# Reading the interface between a nanobody and the esterase YqiA

The surface at stake here is a patch of helix and loop on YqiA, an esterase from Pseudomonadota, and the binder that covers it is a nanobody (VHH). The target sequence shown may be only one domain of the protein. Residues are numbered sequentially along each chain, so nanobody numbers follow no antibody scheme.

Target sequence: MIVYLHGFCSSPRSEKATLLGRRMAERALADRFWCEQLPPGPRQAIEFVEGVLAKCRTRPALVGSSLGGYYATHLAEKHDLRAVLINPAAFAYRSLAPAVGRHRNLHTGEPFEFTERHLAELARLEVPRLSHPERFWLLVETGDEVLDYREAVEKYSGARQTVIEGGDHSFRHFADYLDAIIDFSLAP

Starting nanobody: QVQLVESGGGLVRPGGSLRLSCAASGSAIRDFSMGWYRQAPGKQRELVARIYRSGSTHYADSVKGRFTISRDNAKNAVYLQMNSLKPEDTAVYYCNAAVPLADAIQYWGQGTQVTVSS

Structure prediction before any mutation:
Amino acid sequence: MIVYLHGFCSSPRSEKATLLGRRMAERALADRFWCEQLPPGPRQAIEFVEGVLAKCRTRPALVGSSLGGYYATHLAEKHDLRAVLINPAAFAYRSLAPAVGRHRNLHTGEPFEFTERHLAELARLEVPRLSHPERFWLLVETGDEVLDYREAVEKYSGARQTVIEGGDHSFRHFADYLDAIIDFSLAP
Amino acid sequence: QVQLVESGGGLVRPGGSLRLSCAASGSAIRDFSMGWYRQAPGKQRELVARIYRSGSTHYADSVKGRFTISRDNAKNAVYLQMNSLKPEDTAVYYCNAAVPLADAIQYWGQGTQVTVSS
Repeated sequence: MIVYLHGFCSSPRSEKATLLGRRMAERALADRFWCEQLPPGPRQAIEFVEGVLAKCRTRPALVGSSLGGYYATHLAEKHDLRAVLINPAAFAYRSLAPAVGRHRNLHTGEPFEFTERHLAELARLEVPRLSHPERFWLLVETGDEVLDYREAVEKYSGARQTVIEGGDHSFRHFADYLDAIIDFSLAP
Repeated sequence: QVQLVESGGGLVRPGGSLRLSCAASGSAIRDFSMGWYRQAPGKQRELVARIYRSGSTHYADSVKGRFTISRDNAKNAVYLQMNSLKPEDTAVYYCNAAVPLADAIQYWGQGTQVTVSS
């Protein structure tokens, strides 16, 4: 099972989630892919995903983009899982501070509010030090206009790291890594 | 909506210096990630320097040690100090503002020409 965690204001309709889900279907693994709309509140999002992880008969792996990477780090550390992190928000409680206010989902247009309480919830999810860095794979593009990639490179020291010169926050090279991400996530 | 206007480009000899300015209007830049990009003829646009909201900076390898990005939030402006200029620095330079939200909205200036030749 691969559990995909999308980013802030995003949804299961994101290009990356769609590409990964399609590739898994092409490999006859469609029943081993999970991606659903996360609640906008961080505590609710974690509880929602934990409910899914508890139903997995085999050990799941996490794939997280941006804010979803922050969530994947917390869940992987807590539940002893593998995680793939795509341009992750290593310090989401700092990087989302200017985002307090009203927003709309990028794909559905549904309104939601991101609050100071939500920032406090993000801070409580921090993992100061990874217990098993070898279970993580960091993928970043140095051209990320939103997040300083070096924060993630430092945070995930000891993890497998793919650092691509150029690109942007969307992680333009994602399609090139689909099979490698699936193989890493599903390895015995 | 943010409007960005670059200035300070021109013709300079190799080894010379220029200071590019980017004046922003419409919104305060204190909450934005700000950058300079360049595009030489026949090449793709490339990142030159970025200054994040935190004040941390990132430079392309080709300009490290020679170029310095800075911001002045009170003046709503971003600068690129370019020292030890080389002919390969010849390009149109663009100011960029990135919104720190998941929709990845970016704003671009019109560009300013920098030409380094003897």

Every structure and every verdict on binding below is computed; none was measured at the bench.

In the starting model, the nanobody's CDR2 does much of the holding. Its Tyr52, Arg53, Ser56 and Thr57 hydrogen-bond to the target's Asp144, Arg94, Asp148 and Arg150, while its Arg50 rests against the target's Glu145. Ser33 in CDR1 hydrogen-bonds to the backbone of that same Glu145. CDR3 supplies smaller contacts, with Leu101 against the target's Ala99 and His103, and Ala102 against its Phe8. Each trial below changes the best design so far.

## Tyr52Gln and Pro100Asn

Should Tyr52Gln with Pro100Asn go into the affinity-maturation round? In CDR2, Tyr52's side chain hydrogen-bonds to the backbone of the target's Asp144 and its ring lies on Val146, Leu147 and Asp148. Pro100, in CDR3, only grazes the target's Ser95, Pro98 and Val146.

No; the pair is predicted to undermine binding badly, and the starting design remains the running best. The model no longer settles on a placement for the nanobody, so there are no new contacts to read. One likely factor is that glutamine lacks the aromatic surface tyrosine offered.

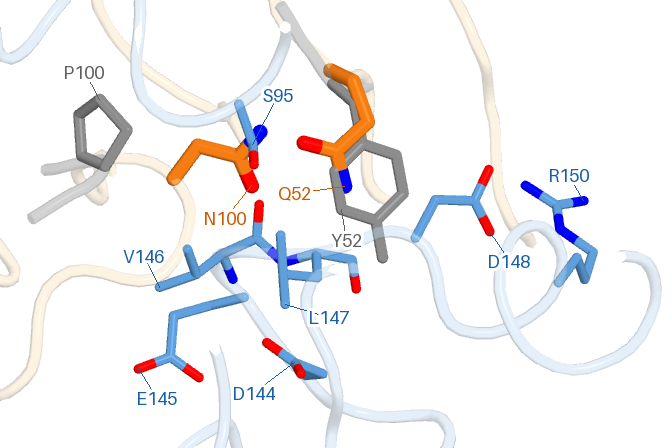
Tyr52Gln and Pro100Asn laid onto the earlier design's pose, near target residues Asp144, Val146 and Leu147, with the old side chains gray, the new ones orange and the target's residues blue. Throughout, dashed lines are the polar contacts of just the one model drawn; a bond that most other predictions lack is treated as absent in the text.

## Tyr52Phe, Thr57Arg and Asp103Tyr

Does the trio Tyr52Phe, Thr57Arg and Asp103Tyr give this binder better predicted affinity than the running best has? Tyr52 makes the contacts just described. Thr57 uses its backbone to hydrogen-bond to the target's Arg150, and CDR3's Asp103 sits against the target's Leu106.

No, poorer predicted affinity, so the running best stands. Phe52 still covers the target's Leu147 and Asp148 but has no hydroxyl, which probably explains the missing hydrogen bond to Asp144. Arg57 keeps its backbone bond, and Tyr103 merely skims Leu106 and His169. The nanobody's Arg53 and Ser56 also lose their hydrogen bonds. The trial can't say which edit is to blame.

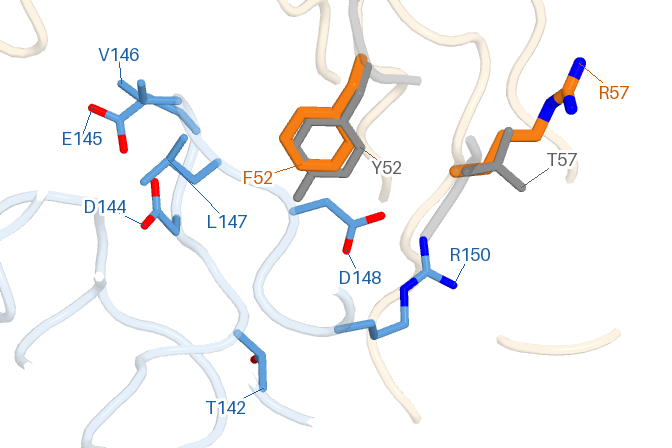
Tyr52Phe and Thr57Arg beside target residues Asp144, Leu147, Asp148 and Arg150.

## Arg50Tyr and Tyr52Phe

Do Arg50Tyr and Tyr52Phe together improve complementarity with the target? Arg50 lies against the target's Glu145, and Tyr52 holds the neighboring loop through its hydrogen bond to Asp144 and its packing.

No, predicted binding worsens by a wide margin, and neither edit is kept. The nanobody has no dependable modelled position. Swapping arginine for tyrosine removes a positive charge beside an acidic target residue, a plausible part of the trouble.

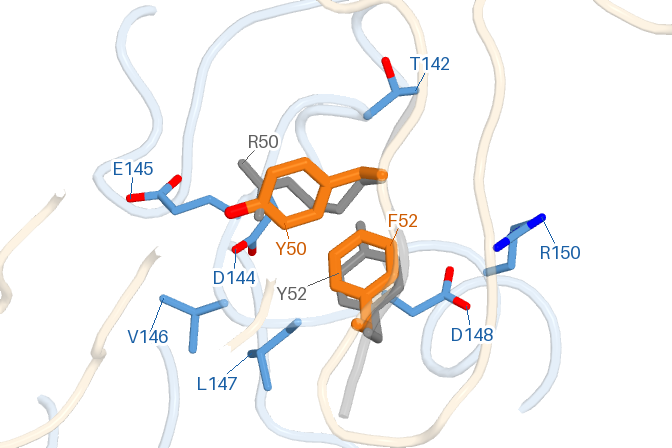
Arg50Tyr and Tyr52Phe laid onto the earlier design's pose, near target residues Asp144, Glu145 and Val146.

## Arg53Leu and Ser56Val

Does the Arg53Leu and Ser56Val variant retain, exceed or fall short of the running best's predicted binding? Both positions are in CDR2. Arg53's side chain hydrogen-bonds to the backbone of the target's Arg94 and packs against Pro98; Ser56 hydrogen-bonds to the target's Asp148.

It falls far short, and the starting design continues unchanged. No trustworthy docked arrangement emerges. Leucine and valine side chains cannot hydrogen-bond, so the likely cost is two polar contacts at once, though their shares can't be separated.

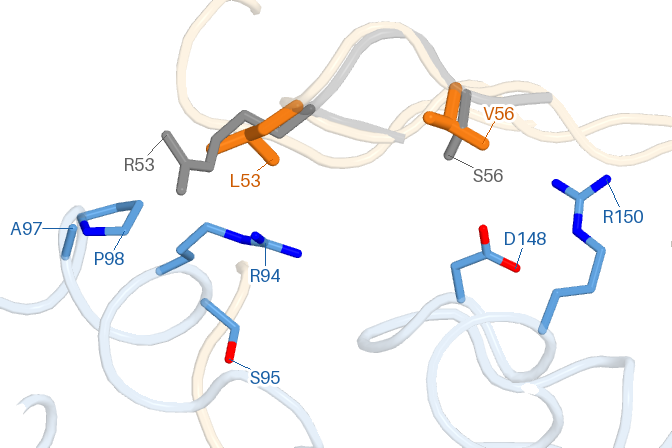
Arg53Leu and Ser56Val near target residues Arg94, Pro98 and Asp148.

## Asp31Val and Tyr52Asn

Should Asp31Val with Tyr52Asn go into the affinity-maturation round? Asp31, in CDR1, just reaches the target's Pro98. Tyr52 is the much busier residue, bonded to Asp144 and packed on Val146, Leu147 and Asp148.

No; the prediction is a large loss of binding, and the running best stays put. The model cannot place this variant reliably either. Asparagine is small and has no ring, so it probably cannot replace tyrosine's packing, but the edit at position 31 came along too.

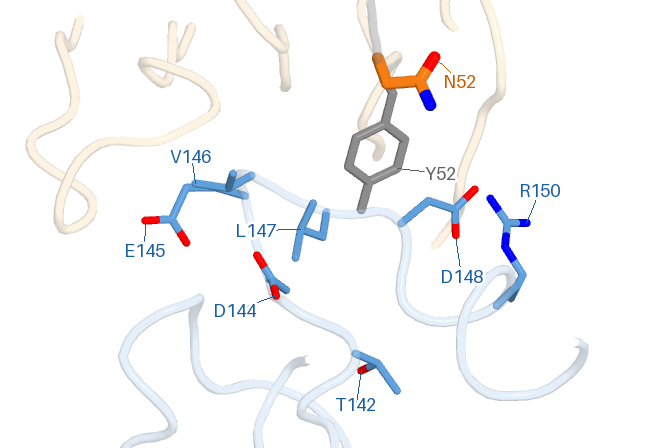
Tyr52Asn laid onto the earlier design's pose, near target residues Asp144, Val146 and Leu147.

## Asp31Asn, Ser33Val and Leu101Asp

Do Asp31Asn, Ser33Val and Leu101Asp give better predicted affinity than the running best has? Asp31 lightly meets the target's Pro98, Ser33 hydrogen-bonds to the backbone of Glu145, and Leu101 in CDR3 packs against Ala99 and His103.

No, much poorer predicted affinity; none of the three moves forward. With the modelled placement lost, new contacts can't be assigned. Valine cannot make serine's side-chain hydrogen bond, which may contribute, but three simultaneous edits leave the cause open.

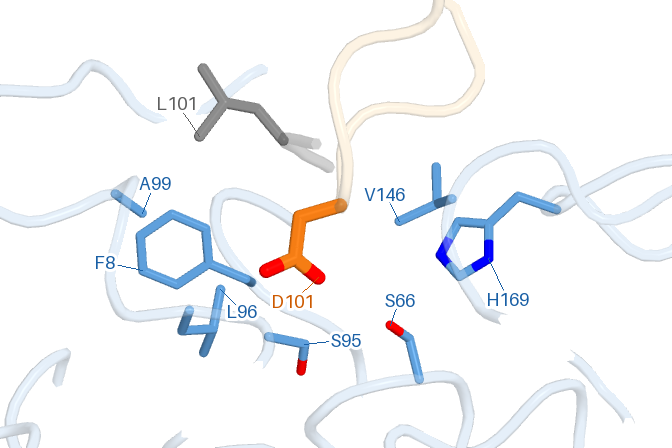
Leu101Asp laid onto the earlier design's pose, near target residues Phe8, Ala99 and His169.

## Arg50Asp, Arg53Gly and Val99Leu

Would Arg50Asp, Arg53Gly and Val99Leu improve complementarity at the interface? Arg50 packs on the target's Glu145, Arg53 bonds to the backbone of Arg94 and leans on Pro98, and CDR3's Val99 has a glancing contact with Val146.

No, predicted binding worsens greatly, and the running best is untouched. Its pose does not survive in the model. Aspartate would put a negative charge near the target's negative Glu145, so repulsion is a reasonable suspect, alongside the loss of Arg53's side chain.

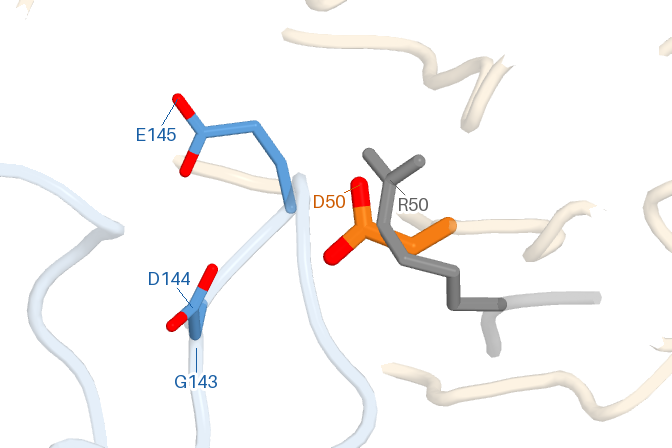
Arg50Asp near target residues Gly143, Asp144 and Glu145.

## His58Val and Ala98Leu

Does the His58Val and Ala98Leu variant retain, exceed or fall short of the running best's predicted binding? His58, at the end of CDR2, brushes the target's Thr142, Tyr149 and Arg150. Ala98, at the start of CDR3, packs on Glu145.

It falls far short, so both original residues remain. Again the model gives no reliable docking. Leucine is considerably bulkier than alanine and may crowd the spot near Glu145, but His58Val cannot be excluded as a cause.

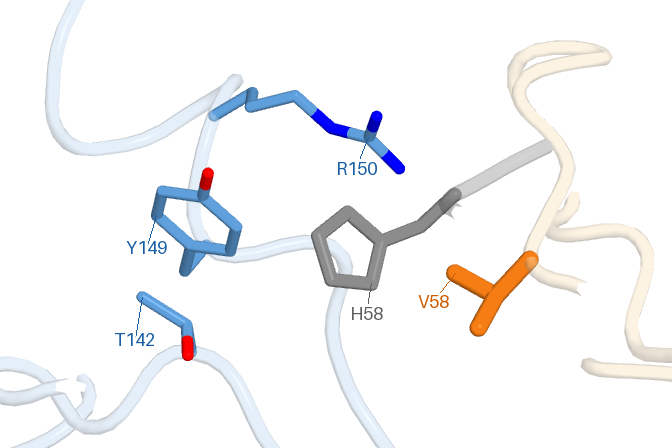
His58Val near target residues Thr142, Tyr149 and Arg150.

## Ser54Arg and Pro100Leu

Should Ser54Arg with Pro100Leu go into the affinity-maturation round? Ser54, in CDR2, has no steady contact with the target. Pro100 only skims Ser95, Pro98 and Val146.

Yes; the pair is predicted to boost binding strongly, and both edits are carried forward in a new running best. Leu100 now packs on the target's Leu96, Val146 and His169, and its greasy side chain plausibly suits that setting. Arg54 lies on the target's Arg94, an awkward pairing of like charges. Nearby, the nanobody's Ala102 gains Leu106, and Ala104 gains Glu145 and Val146, while Asp103 loses its packing on Leu106. The two edits were not tested apart.

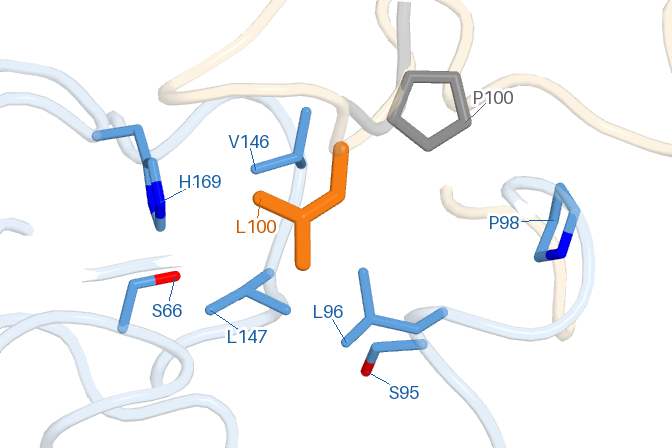
Pro100Leu near target residues Leu96, Val146 and His169.

## Leu101Gln and Asp103Glu

Do Leu101Gln and Asp103Glu give better predicted affinity than the running best has? In this design, Leu101 packs on the target's Ala99, and Asp103 lightly touches Phe8, Leu106 and His169.

No, about equal predicted affinity, and the running best is kept. Gln101 packs on the target's His103 instead of Ala99, while Glu103 grazes Ser10, Lys16 and His169. Glutamate preserves aspartate's negative charge, which may help make that swap mild.

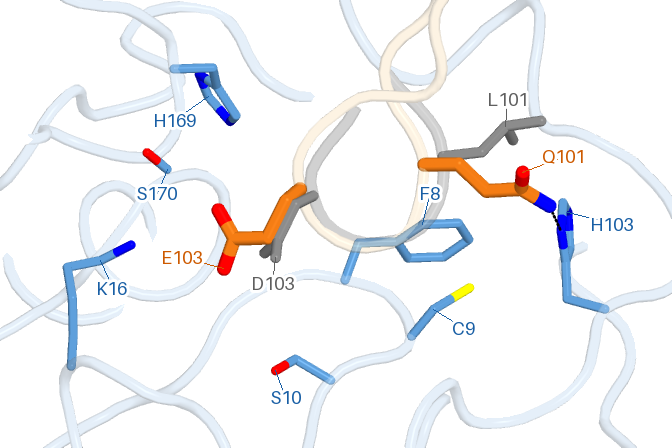
Leu101Gln and Asp103Glu near target residues Phe8, Lys16, His103 and His169.

## Thr57Tyr and Ala102Arg

Do Thr57Tyr and Ala102Arg improve complementarity with the target? Thr57 offers its backbone to Arg150, and Ala102 packs on the target's Cys9 and Leu106.

No, predicted binding worsens, and neither edit is adopted. Tyr57 keeps the backbone hydrogen bond, but Arg102 has only a light touch on Cys9 and Leu106. A large, charged side chain is probably a poor match for the small space alanine filled. The nanobody's Arg54 gains a salt bridge with the target's Glu151, yet the overall prediction still drops.

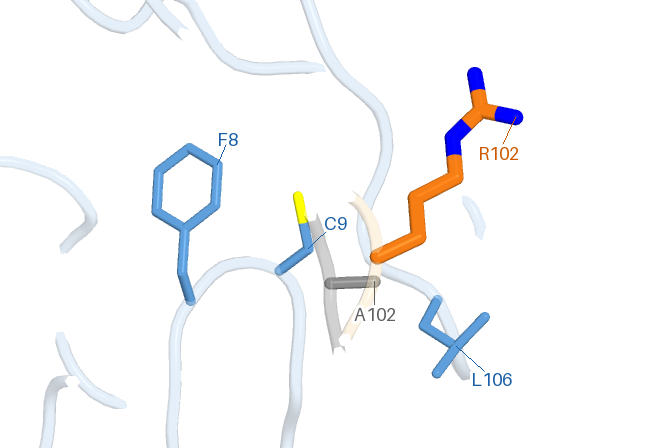
Ala102Arg near target residues Phe8, Cys9 and Leu106.

## Ala98Val and Asp103Tyr

Does the Ala98Val and Asp103Tyr variant retain, exceed or fall short of the running best's predicted binding? Ala98 packs on the target's Glu145; Asp103 makes only faint contact with Phe8, Leu106 and His169.

It falls far short, and the running best carries on. Locally things look fine: Val98 still meets Glu145, and Tyr103 packs on Leu106. The damage is next door, where the nanobody's Arg50 loses its hydrogen bond to Glu145's backbone and Leu100 loses Leu96 and His169. The added bulk may have shifted these neighbors.

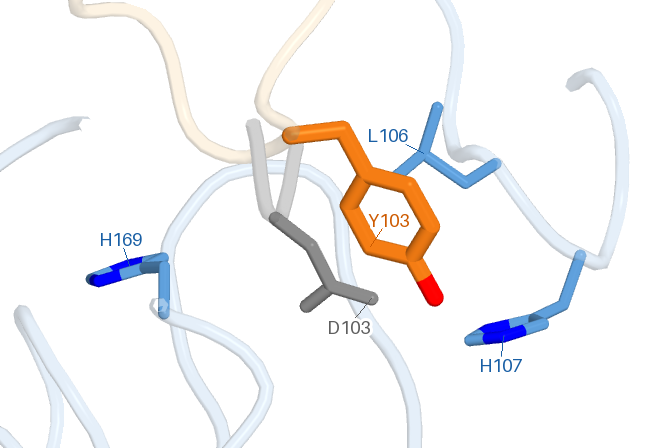
Asp103Tyr near target residues Leu106, His107 and His169.

## Asp31Tyr and Val99Gly

Should Asp31Tyr with Val99Gly go into the affinity-maturation round? Asp31 now packs on the target's Pro98, and Val99 skirts Pro98 and Val146.

No; it is predicted to undermine binding severely, so both edits are dropped. Tyr31 packs on Ala97 and Pro98, and Gly99 barely meets Val146. Arg54 gains a salt bridge with Glu151 but leaves Arg94, and Ser33 and Ala98 gain Val146. Against that, Arg53 loses both its bond to Arg94 and its packing on Pro98. Bulky Tyr31 may be displacing it.

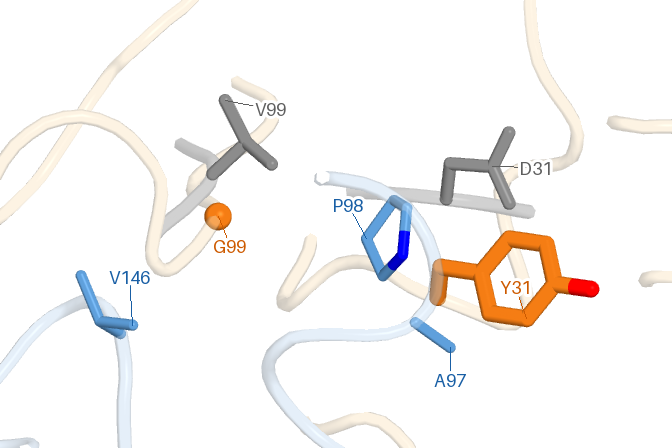
Asp31Tyr and Val99Gly near target residues Ala97, Pro98 and Val146.

## Arg30Ser, Val99Ile and Leu101Ile

Do Arg30Ser, Val99Ile and Leu101Ile give better predicted affinity than the running best has? Arg30, in CDR1, has no steady target contact. Val99 grazes Pro98 and Val146, and Leu101 packs on Ala99.

Yes, better predicted affinity, and all three edits join the running best. Ser30 still touches nothing steadily, and Ile99 keeps the same faint contacts. Ile101 packs on His103 as well as Ala99, and the nanobody's Leu100 adds the target's Ser95. Slightly fuller nonpolar packing may account for the gain, but no single edit can claim it.

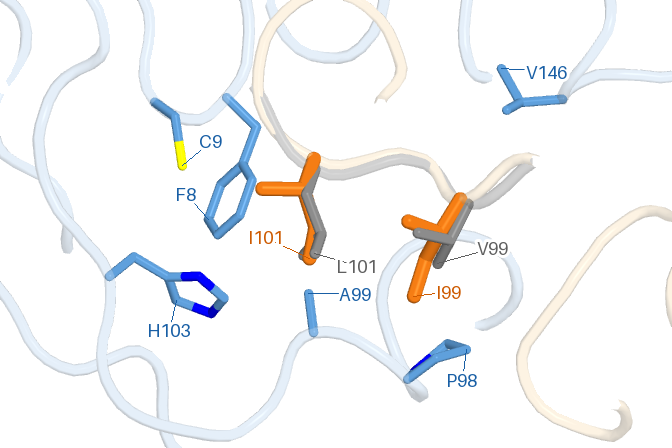
Leu101Ile and Val99Ile near target residues Pro98, Ala99, His103 and Val146.

## Asp31Ser, Thr57Gly and Asp103Ser

Do Asp31Ser, Thr57Gly and Asp103Ser improve complementarity at the interface? Asp31 packs on the target's Pro98, Thr57 bonds through its backbone to Arg150, and Asp103 slightly touches Ser10, Leu106 and His169.

No, predicted binding worsens, and the running best is retained. Ser31 and Gly57 keep their predecessors' contacts, while Ser103 is left with a faint one to Leu106. His58 even gains a hydrogen bond to the backbone of Thr142, and Ala102 gains Cys9. These contacts don't explain the decline.

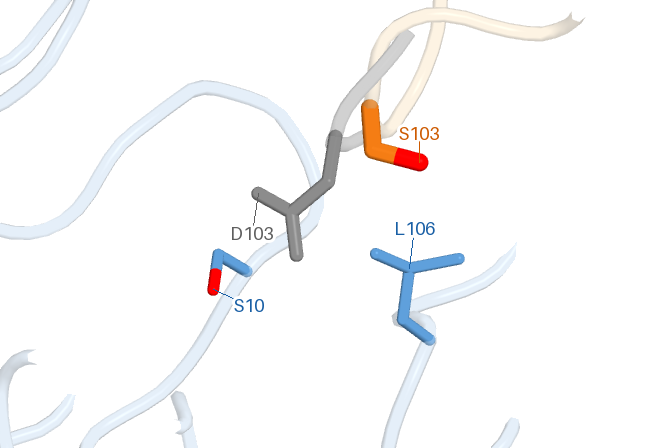
Asp103Ser near target residues Ser10 and Leu106.

## Arg50Tyr, Tyr52Arg and Ile101Leu

Does the Arg50Tyr, Tyr52Arg and Ile101Leu variant retain, exceed or fall short of the running best's predicted binding? Arg50 both packs on Glu145 and hydrogen-bonds to its backbone. Tyr52 holds Asp144 through Asp148, and Ile101 packs on Ala99 and His103.

It falls far short, and nothing is carried over. The model loses confidence in where the nanobody sits. Tyr50 gives up the positive charge beside Glu145, a likely contributor, though three edits changed together.

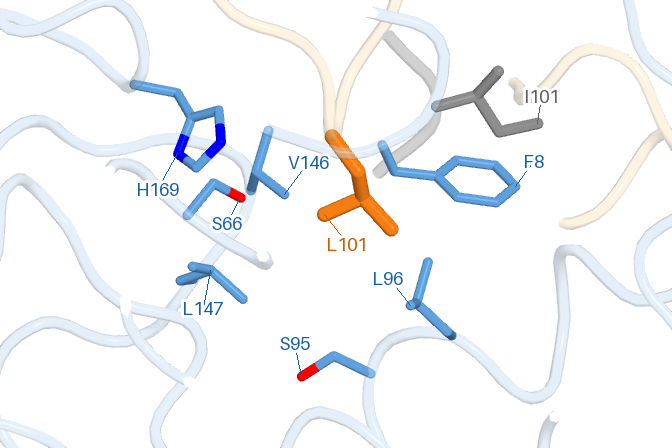
Ile101Leu near target residues Phe8, Leu96, Val146 and His169.

## His58Tyr and Ile101Phe

Should His58Tyr with Ile101Phe go into the affinity-maturation round? His58 lightly touches the target's Thr142, Tyr149 and Arg150, and Ile101 packs on Ala99 and His103.

No; the pair is predicted to weaken binding, and the running best is unchanged. Yet Tyr58 packs on Tyr149 and hydrogen-bonds to Glu165, Phe101 keeps both of isoleucine's contacts, and Ala102 gains Cys9. The contact picture offers no explanation for the loss.

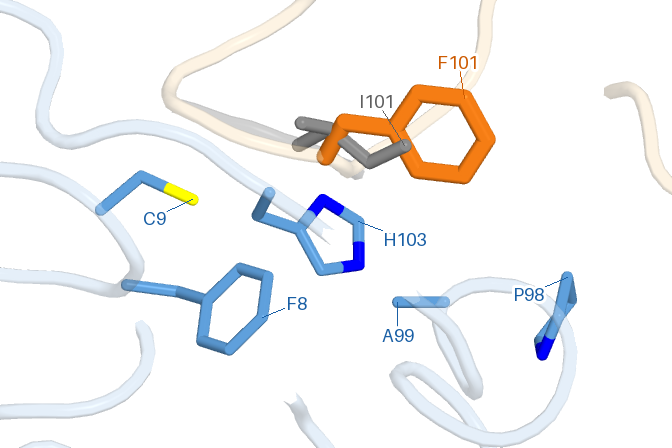
Ile101Phe near target residues Phe8, Ala99 and His103.

## The best design

The overall best is the design that took in Arg30Ser, Val99Ile and Leu101Ile on top of Ser54Arg and Pro100Leu. Its predicted binding is far better than the starting design's, and its modelled interface is confident.

Final nanobody: QVQLVESGGGLVRPGGSLRLSCAASGSAISDFSMGWYRQAPGKQRELVARIYRRGSTHYADSVKGRFTISRDNAKNAVYLQMNSLKPEDTAVYYCNAAILIADAIQYWGQGTQVTVSS

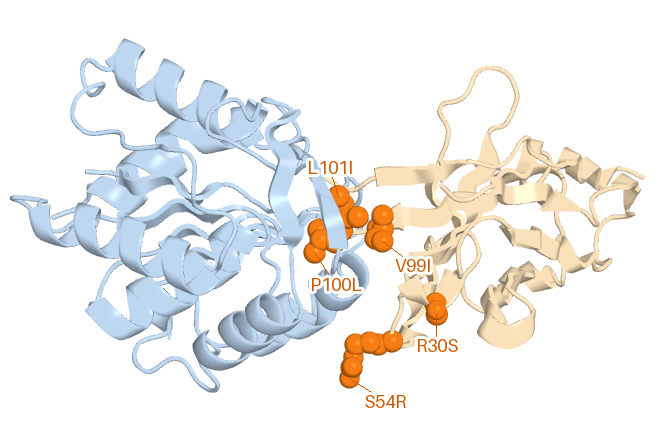
The whole final complex, with the target pale blue, the binder pale orange and the side chains that differ from the start as orange spheres.

## What this target wants from a binder

The predictions favor keeping the CDR2 anchor. Position 52 wants tyrosine, which pairs an aromatic ring with a hydroxyl; glutamine, phenylalanine, asparagine and arginine all came with losses. Position 50 wants arginine's positive charge near the target's Glu145, and tyrosine or aspartate there accompanied large declines. Arg53 and Ser56, and Ser33 in CDR1, are best left able to hydrogen-bond. Each of these edits had company, so the evidence is consistent rather than isolated.

In CDR3, position 100 appears to favor a greasy side chain such as leucine facing the target's Leu96, Val146 and His169. Position 101 suits isoleucine, though glutamine was tolerated in one pairing. Small alanines look safest at 98 and 102, and tyrosine at 103 is best avoided. At 57, the backbone bond survived every substitution, but no variant carrying one improved.

Finally, an extra contact is not a guarantee. Salt bridges from Arg54 and a new hydrogen bond from Tyr58 appeared in variants predicted to bind worse, so the predictions favor protecting the established anchors before adding new ones.